Mutating a nanobody against argininosuccinate lyase

The starting design is a 119-residue nanobody with no reliably modelled position on its target, argininosuccinate lyase from Rhodospirillales. Every structure and change in binding described here is computed, not measured.

Target sequence: MKNVAAKALLVVSSLFLMHGAALAGQQDFTIVNKTGYALKHIYVSENNNNSWDEDILGRDVLENGEYFEVSFGKAEKVCKWDMKVVYDDGESAVWSGLNLCQISKLTLKWNKNTGVTSAQTE

Starting nanobody: EVQLVESGGGVVQPGRSLRLSCAASGFSLSDDLMSWVRQAPGKGLEWIGDIARKHFRRYNPSLKSLVTISRDDSTNTLYLQMNSLRAEDTAIYYCAKGFSRKTGDADLWGKGTLVTVSS

The two are predicted to dock like this:
Amino acid sequence: MKNVAAKALLVVSSLFLMHGAALAGQQDFTIVNKTGYALKHIYVSENNNNSWDEDILGRDVLENGEYFEVSFGKAEKVCKWDMKVVYDDGESAVWSGLNLCQISKLTLKWNKNTGVTSAQTE
Amino acid sequence: EVQLVESGGGVVQPGRSLRLSCAASGFSLSDDLMSWVRQAPGKGLEWIGDIARKHFRRYNPSLKSLVTISRDDSTNTLYLQMNSLRAEDTAIYYCAKGFSRKTGDADLWGKGTLVTVSS
């Protein structure tokens, strides 16, 4: 069962329709960390799943300025996913209903004045 | 009792395909992120890719078009499919549990299987 985050975080997404059609059944995307901090965990699960799946970073962290590509299994048909990122101090941010069939890149940023983690989609 | 055993290595001609297997015992492959890693003669470790618990793969960008990682949960076996093999793909191939790309350490290593691509 997915834990409901105790903290309400403002999620800001931007969608730019600059790309051609995504490959059918492909949800591959890139995550870029521009938050200024290390991300210790990134959890991704199907939208409305009752629990988080595994941490896709494994034992590694995603440092500020780094990126990595996420590939899905070839048979995957689901477009809408939830994502939770966790900083190395335990703070987290959650996005629901990300359409990874339309999004190829997520750039994560942190605003020190508001304390909000935002995701810029492409 | 907890172990990983690779198989399927051998001598293969350039341009051919080869599928390696990694049999796990003492734990379920679906519990952890599993990796394929190779070491060419005289070189450091080169990460090939990972398969996560349910949905996700990651691949070394330089190898992404040549390799596919899959898993059969009913036999607890991890696979690496390699296509269009070249002499530079000659290496010992390992599967690993809990591999860190940054440190080169893993919780558990397989014994390795040698692939030789004969030009």
């Amino acid at each position: 069962m997915k834990n409901v985050a105790a903290k309400a975080l403002l999620v800001v997404s931007s969608l730019f329709l600059m790309h051609g059609a995504a490959l059918a059944g492909q949800q591959d995307f890139t995550i870029v960390n521009k938050t200024g901090y290390a991300l210790k965990h990134i959890y991704v699960s199907e939208n409305n799943n009752n629990s988080w799946d595994e941490d896709i970073l494994g034992r590694d962290v995603l440092e500020n300025g780094e990126y990595f590509e996420v590939s899905f299994g070839k048979a995957e048909k689901v477009c809408k996913w939830d994502m939770k990122v966790v900083y190395d101090d335990g703070e987290s941010a959650v996005w629901s209903g990300l359409n990874l069939c339309q999004i190829s890149k997520l750039t994560l940023k942190w605003n020190k004045n508001t304390g909000v983690t935002s995701a810029q989609t492409e | 009792e907890v172990q990983l055993v690779e198989s399927g290595g051998g001598v293969v001609q350039p341009g051919r395909s080869l599928r390696l297997s990694c049999a796990a015992s003492g734990f379920s492959l679906s519990d952890d992120l599993m990796s394929w890693v190779r070491q060419a003669p005289g070189k450091g470790l080169e990460w090939i890719g990972d398969i996560a618990r349910k949905h996700f793969r990651r691949y070394n960008p330089s190898l992404k078009s040549l390799v596919t990682i899959s898993r059969d949960d009913s036999t607890n076996t991890l696979y690496l499919q390699m296509n269009s093999l070249r002499a530079e793909d000659t290496a010992i191939y390992y599967c690993a549990k809990g591999f860190s790309r940054k440190t080169g350490d893993a919780d558990l290593w397989g014994k390795g299987t040698l692939v030789t691509v004969s030009s």

Residues are numbered sequentially along each chain, not by an antibody scheme. Each trial mutates the template, meaning the best nanobody so far.

Trial 1 makes K54→N in CDR2, the second of the nanobody's three binding loops, where the lysine has no dependable contacts. Benchmarked against the template, the variant ranks lower for predicted binding. Its placement is also uncertain, so contacts cannot explain the drop.

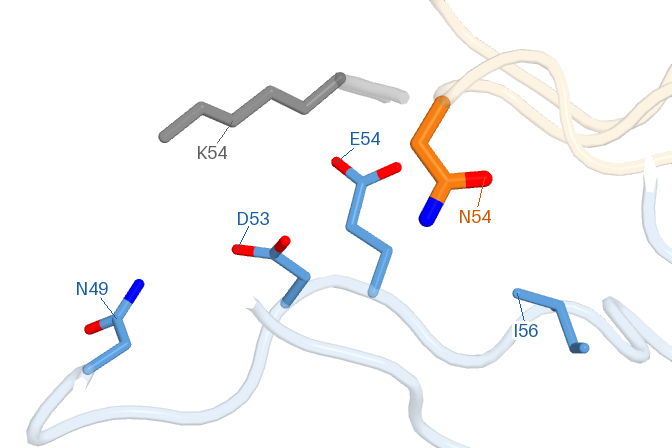
K54→N near target D53 and E54, with the old side chain gray, the new one orange and target residues blue. Dashes in these pictures mark polar contacts in a single prediction; the discussion ignores those that don't recur across predictions.

Trial 2 pairs A52→T with R57→M in CDR2, where neither old residue has a known partner. The pair favors binding in the prediction and becomes the template. The nanobody now takes a definite position. Its T52 hydrogen-bonds to target E54 and rests against target I56, while its M57 lies against target S71 and F72, bonding backbone to backbone with S71. Either the added hydroxyl or the uncharged side chain beside an aromatic ring could be responsible.

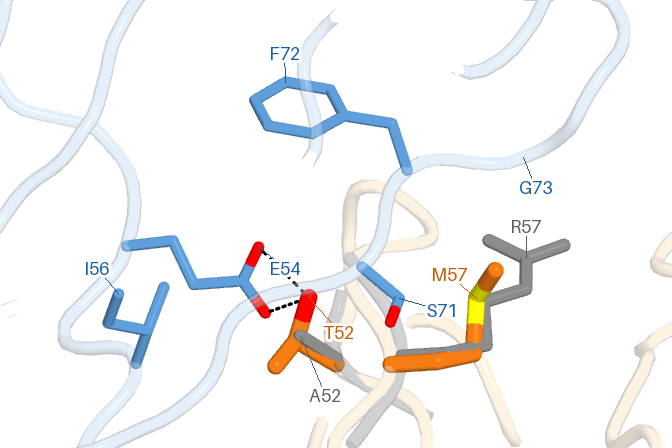
A52→T and R57→M with target E54, I56, S71 and F72.

Trial 3 combines R53→N with G98→S in CDR3. The arginine forms a salt bridge with target E54 and hydrogen-bonds to the backbone of target D53; the glycine only grazes target R59. The predicted call: far worse. The variant has no trustworthy placement. Lost charge pairing or a lost flexible glycine might matter, but the two are not separated.

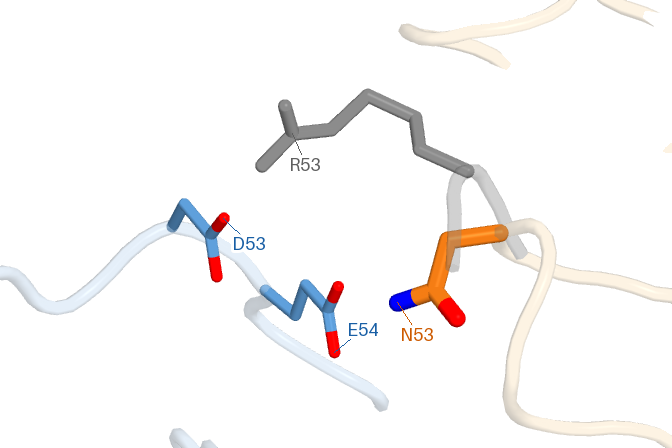
R53→N with target D53 and E54.

Trial 4 makes F56→V and R101→H. The phenylalanine sits in a hydrophobic patch of target V44, I56, F72 and W81, and the arginine's backbone hydrogen-bonds to target D60. The variant ranks about level with the template for predicted binding and is not kept. Valine reaches only F72 of that patch, while histidine adds a side-chain hydrogen bond to D60. A loss at one site may offset a gain at the other.

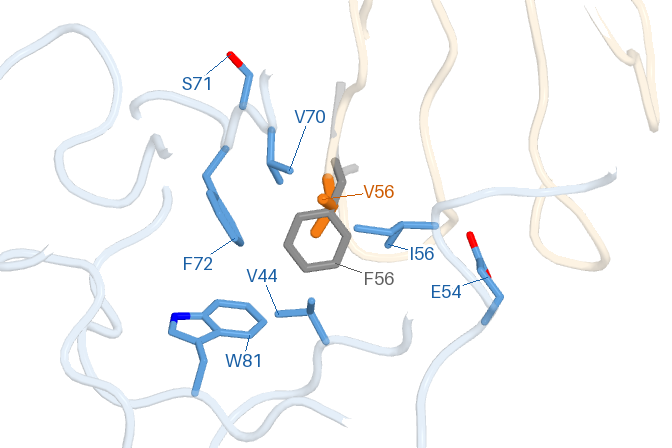
F56→V with target V44, I56, F72 and W81.

Trial 5 tries R53→L and G98→R, replacing the arginine paired with target E54 and the glycine near target R59. Together they disfavor modelled binding, and the nanobody's position becomes uncertain. As in trial 3, both sites change, so neither can take the blame alone.

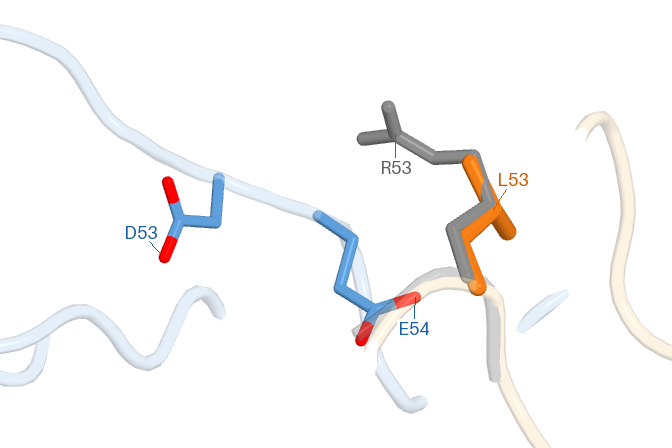
R53→L with target D53 and E54.

Trial 6 makes K54→R and M57→I. The lysine forms a salt bridge with target D53, and the methionine lies along target S71 and F72. The computed call: worse. No reliable contacts emerge. Charge and hydrophobicity are conserved, so shape may be the issue: arginine has a broader tip, and isoleucine branches next to the backbone.

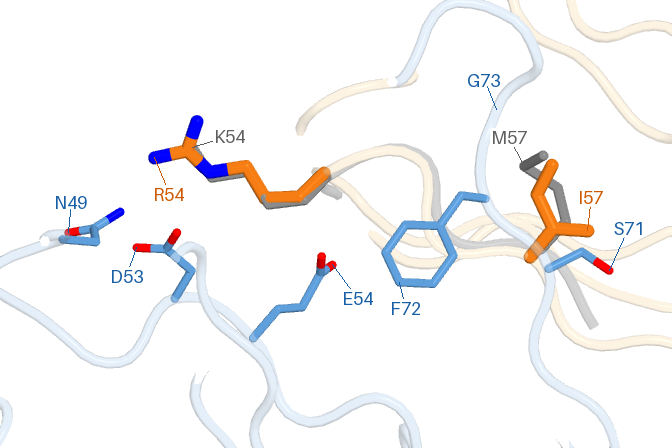
K54→R and M57→I with target D53, E54, S71 and F72.

Trial 7 makes S100→N in CDR3, where serine just brushes target R59 and D60. Set against the template, the variant ranks higher for predicted binding and replaces it. Asparagine leans on target R59 and hydrogen-bonds to its backbone, probably because the amide reaches farther than a hydroxyl. Nearby, binder R101 trades its backbone bond to target D60 for a salt bridge with target E66. Binder P61 and K102 also meet target F68 and E63, respectively.

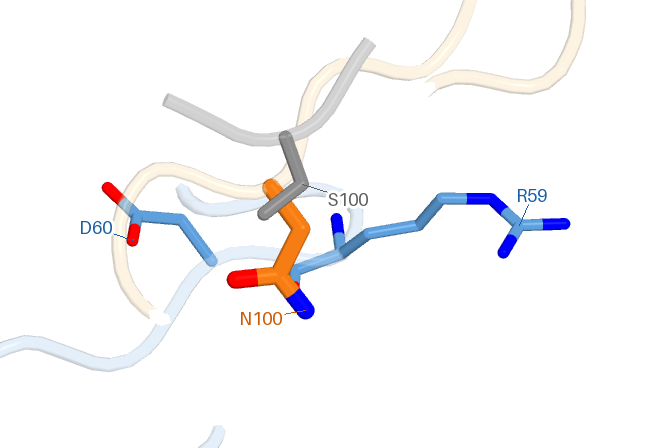
S100→N with target R59 and D60.

Trial 8 joins L33→Y in CDR1 with R53→P. Both old residues make only faint contact in this template, leucine with target I56, L57 and G58, and arginine with target D53 and E54. The combination is predicted to favor binding and is carried forward. Tyrosine lies against target D55 and G58 and hydrogen-bonds to the D55 backbone. Proline hardly meets the target, but binder H55 gains a hydrogen bond to target D53. The benefit could come from tyrosine's reach or from a stiffer CDR2.

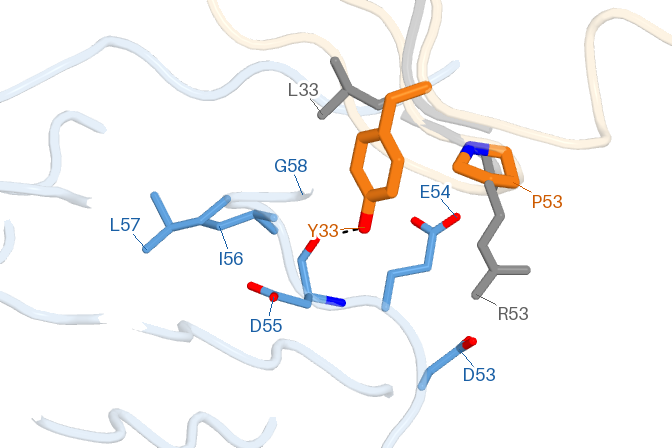
L33→Y and R53→P with target residues D53 through G58.

Trial 9 makes T52→N and Y59→L. The threonine hydrogen-bonds to target E54, and the tyrosine pairs its backbone with that of target E69. The call on predicted binding: far worse. The model no longer settles on a placement, leaving no contacts to show which mutation is responsible.

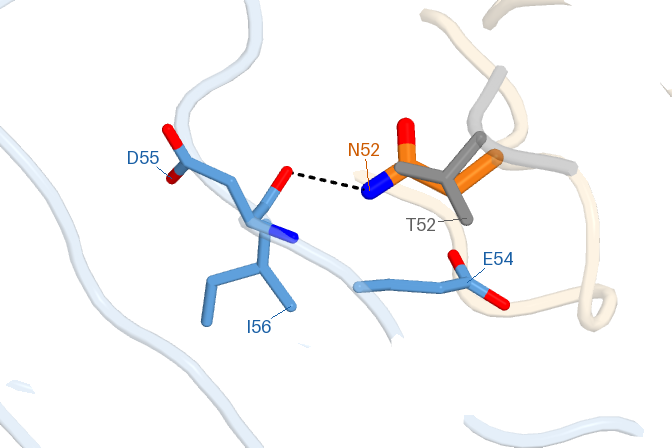
T52→N with target E54, D55 and I56.

Trial 10 combines H55→E with M57→R. The histidine hydrogen-bonds to target D53 and, through its backbone, to target E54 and G73; the methionine covers target S71, F72 and G73. Compared with the template, the variant ranks far lower for computed binding. Glutamate only skims S71 and G73, and arginine keeps the backbone bond to S71 without the packing. Repulsion between glutamate and the acidic target loop is plausible, as is a cost from losing methionine's fit.

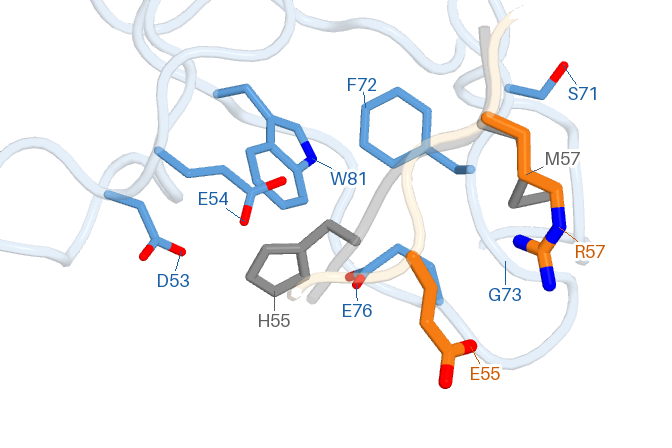
H55→E and M57→R with target D53, E54, S71, F72 and G73.

Trial 11 tests Y59→L alone, at the residue whose backbone pairs with target E69. The mutation strongly disfavors predicted binding and leaves the placement unresolved. Leucine has the same backbone groups, so the tyrosine side chain may help hold this strand in position. This mutation could account for trial 9 by itself, which leaves the effect of T52→N unknown.

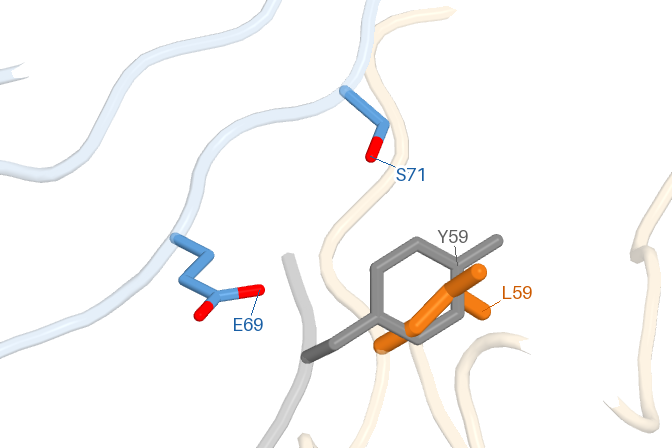
Y59→L with target E69 and S71.

Trial 12 makes H55→G, replacing the histidine bonded to target D53, E54 and G73. The modelled call: worse. Glycine retains only a glancing contact with G73, and binder F56 loses touch with target V70. Since even the backbone bonds disappear, histidine may help shape the loop in a way that flexible glycine cannot.

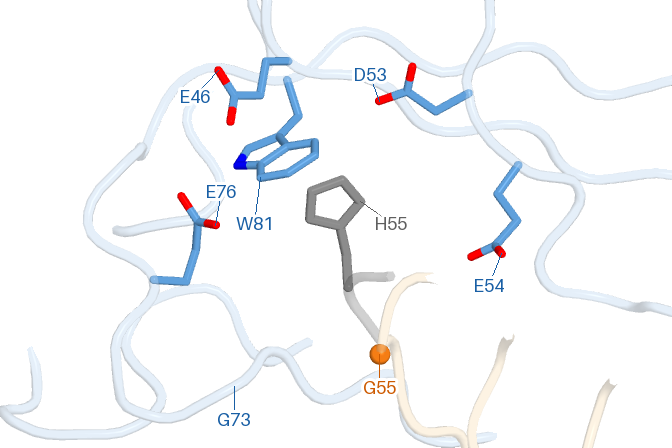
H55→G with target D53, E54 and G73.

Trial 13 makes P53→S and H55→P. The old proline lightly touches target E54, and the histidine bonds to target D53, E54 and G73. Next to the template, this variant ranks far lower for expected binding. Serine gains hydrogen bonds to E54, but the new proline makes only marginal contacts. Binder K54 switches its salt bridge from target D53 to E76, and binder D50 comes close to the like-charged target D60. Proline at 55, with its restricted backbone and no amide hydrogen, may distort the loop, though serine could contribute.

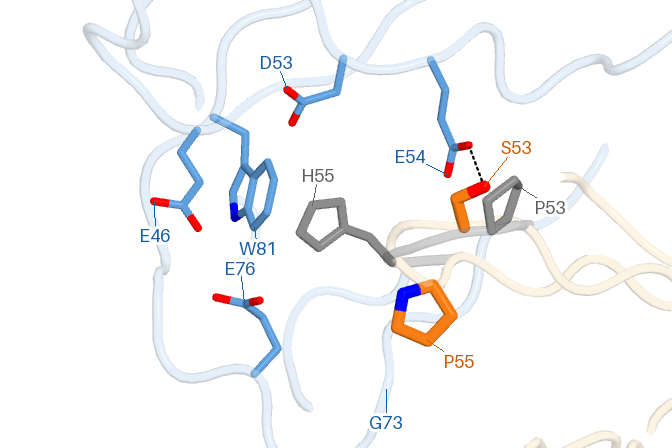
P53→S and H55→P with target D53, E54, G73 and E76.

Trial 14 pairs F56→L with M57→W. The phenylalanine contacts target V44, E54, I56, V70, F72 and W81, and the methionine runs along target S71 to G73. These mutations heavily disfavor binding in the model. Tryptophan preserves methionine's contacts, but leucine reaches only F72, and binder H55 loses its hydrogen bonds. Valine was similarly limited in trial 4 without a net penalty, so the bulky tryptophan may be part of the problem.

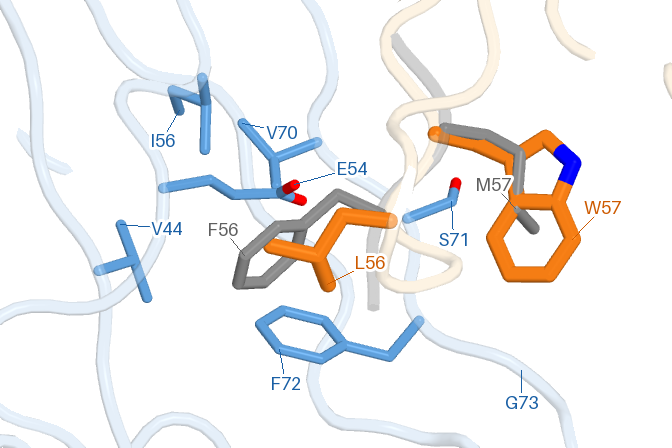
F56→L and M57→W with target V44, I56, S71 and F72.

Trial 15 makes T52→D and F56→S, changing the hydrogen-bond partner of target E54 and the ring in the hydrophobic patch. The predicted call: far worse. There is no dependable complex to inspect, but chemistry suggests two costs. Aspartate would face another negative charge, and small, polar serine would leave the patch poorly covered.

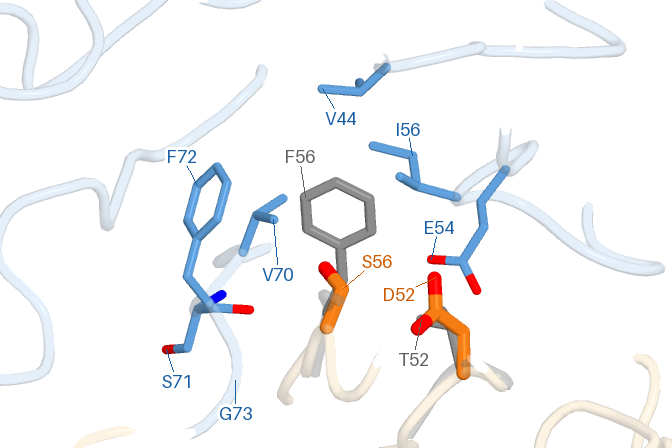
T52→D and F56→S laid onto the template's pose, with target V44, E54, I56 and F72.

Trial 16 combines Y33→L with F56→I. The tyrosine touches target D55 and G58, and the phenylalanine spans the hydrophobic patch. Benchmarked against the template, the variant ranks higher for predicted binding and takes its place. The new isoleucine contacts target V44, I56 and F72, while binder L33 and T52 also close against target I56. Binder N100 and R101 regain hydrogen bonds to target R59 and D60, although binder H55 loses those to target D53 and E54. Snugger packing around target I56 may explain the gain, but neither mutation is tested alone.

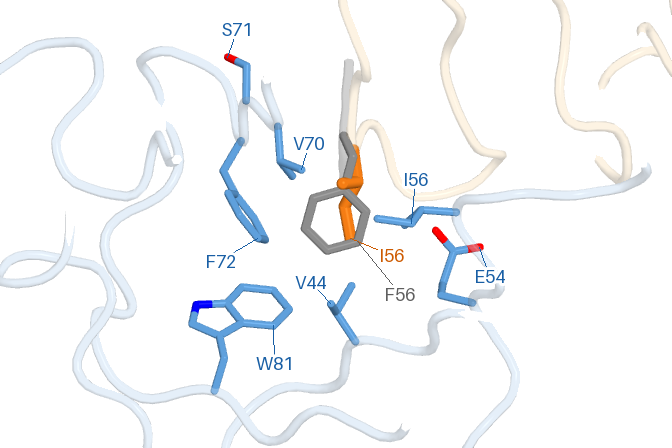
Binder F56→I with target V44, I56, F72 and W81.

Trial 17 makes Y59→H and R101→K. The tyrosine pairs with the backbone of target E69 and rests on target S71. The arginine forms salt bridges with target D60 and E66 and hydrogen-bonds to the backbone of target V61. The pair is predicted to disfavor binding sharply. Histidine loses the backbone pairing, lysine holds only D60, and binder W47 and P61 come away from target F68. Lysine probably cannot serve several partners as arginine's forked tip does, and trial 11 suggests that losing the tyrosine is costly too.

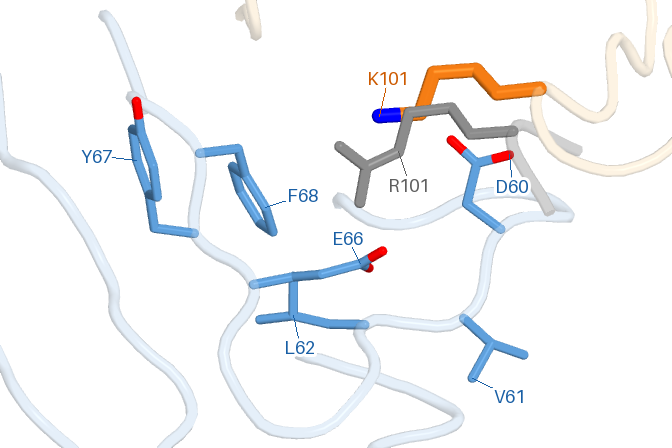
R101→K with target D60, V61 and E66.

The best design overall comes from trial 16 and ranks far above the start for predicted binding. It carries A52→T, R53→P, F56→I, R57→M and S100→N, with position 33 back at its original leucine, and its interface is modelled with confidence.

Final nanobody: EVQLVESGGGVVQPGRSLRLSCAASGFSLSDDLMSWVRQAPGKGLEWIGDITPKHIMRYNPSLKSLVTISRDDSTNTLYLQMNSLRAEDTAIYYCAKGFNRKTGDADLWGKGTLVTVSS

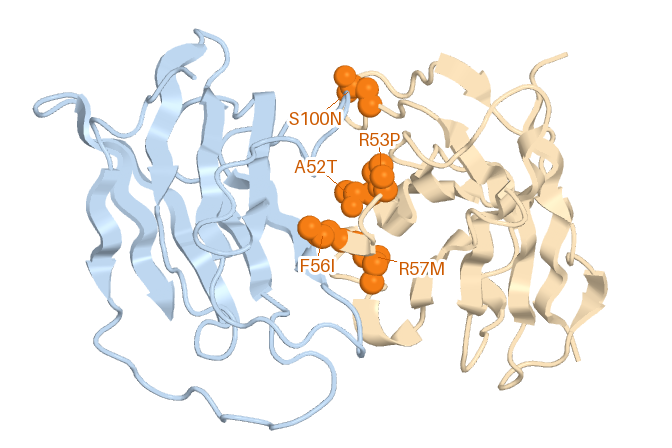
The final complex, with the target pale blue, the nanobody pale orange and side chains that differ from the start as orange spheres.

Against this target, the predictions favor a CDR2 that combines hydrophobic packing with backbone pairing. Binder position 56 suits a nonpolar side chain, isoleucine in the best design, that reaches target V44, I56 and F72, with binder L33 helping to cover target I56. Binder M57 and Y59 pair with the target strand at S71 and E69. Flexible, unbranched methionine appears to suit 57, and the case for tyrosine at 59 is supported by a single mutation.

Around that core, the predictions favor polar and positive partners for the target's largely acidic loop. Binder T52 offers a hydroxyl to target E54, and binder N100 an amide to the backbone of target R59. Binder K54, R58 and K102 pair with target D53, D60 and E63, respectively, and binder R101 spans target D60 and E66. The charges reverse where binder D107 meets target R59. The framework contributes too, with binder W47 and P61 on target F68 and binder K64 paired with target D28.

The predictions also favor keeping binder H55, perhaps for loop shape, since it is not a main contact in the final design. They argue for caution with acidic residues at binder positions 52 and 55, serine at 56, and branched, bulky or charged residues at 57, though those warnings all come from paired mutations. Even swaps that preserve charge or hydrophobicity can lower predicted binding here.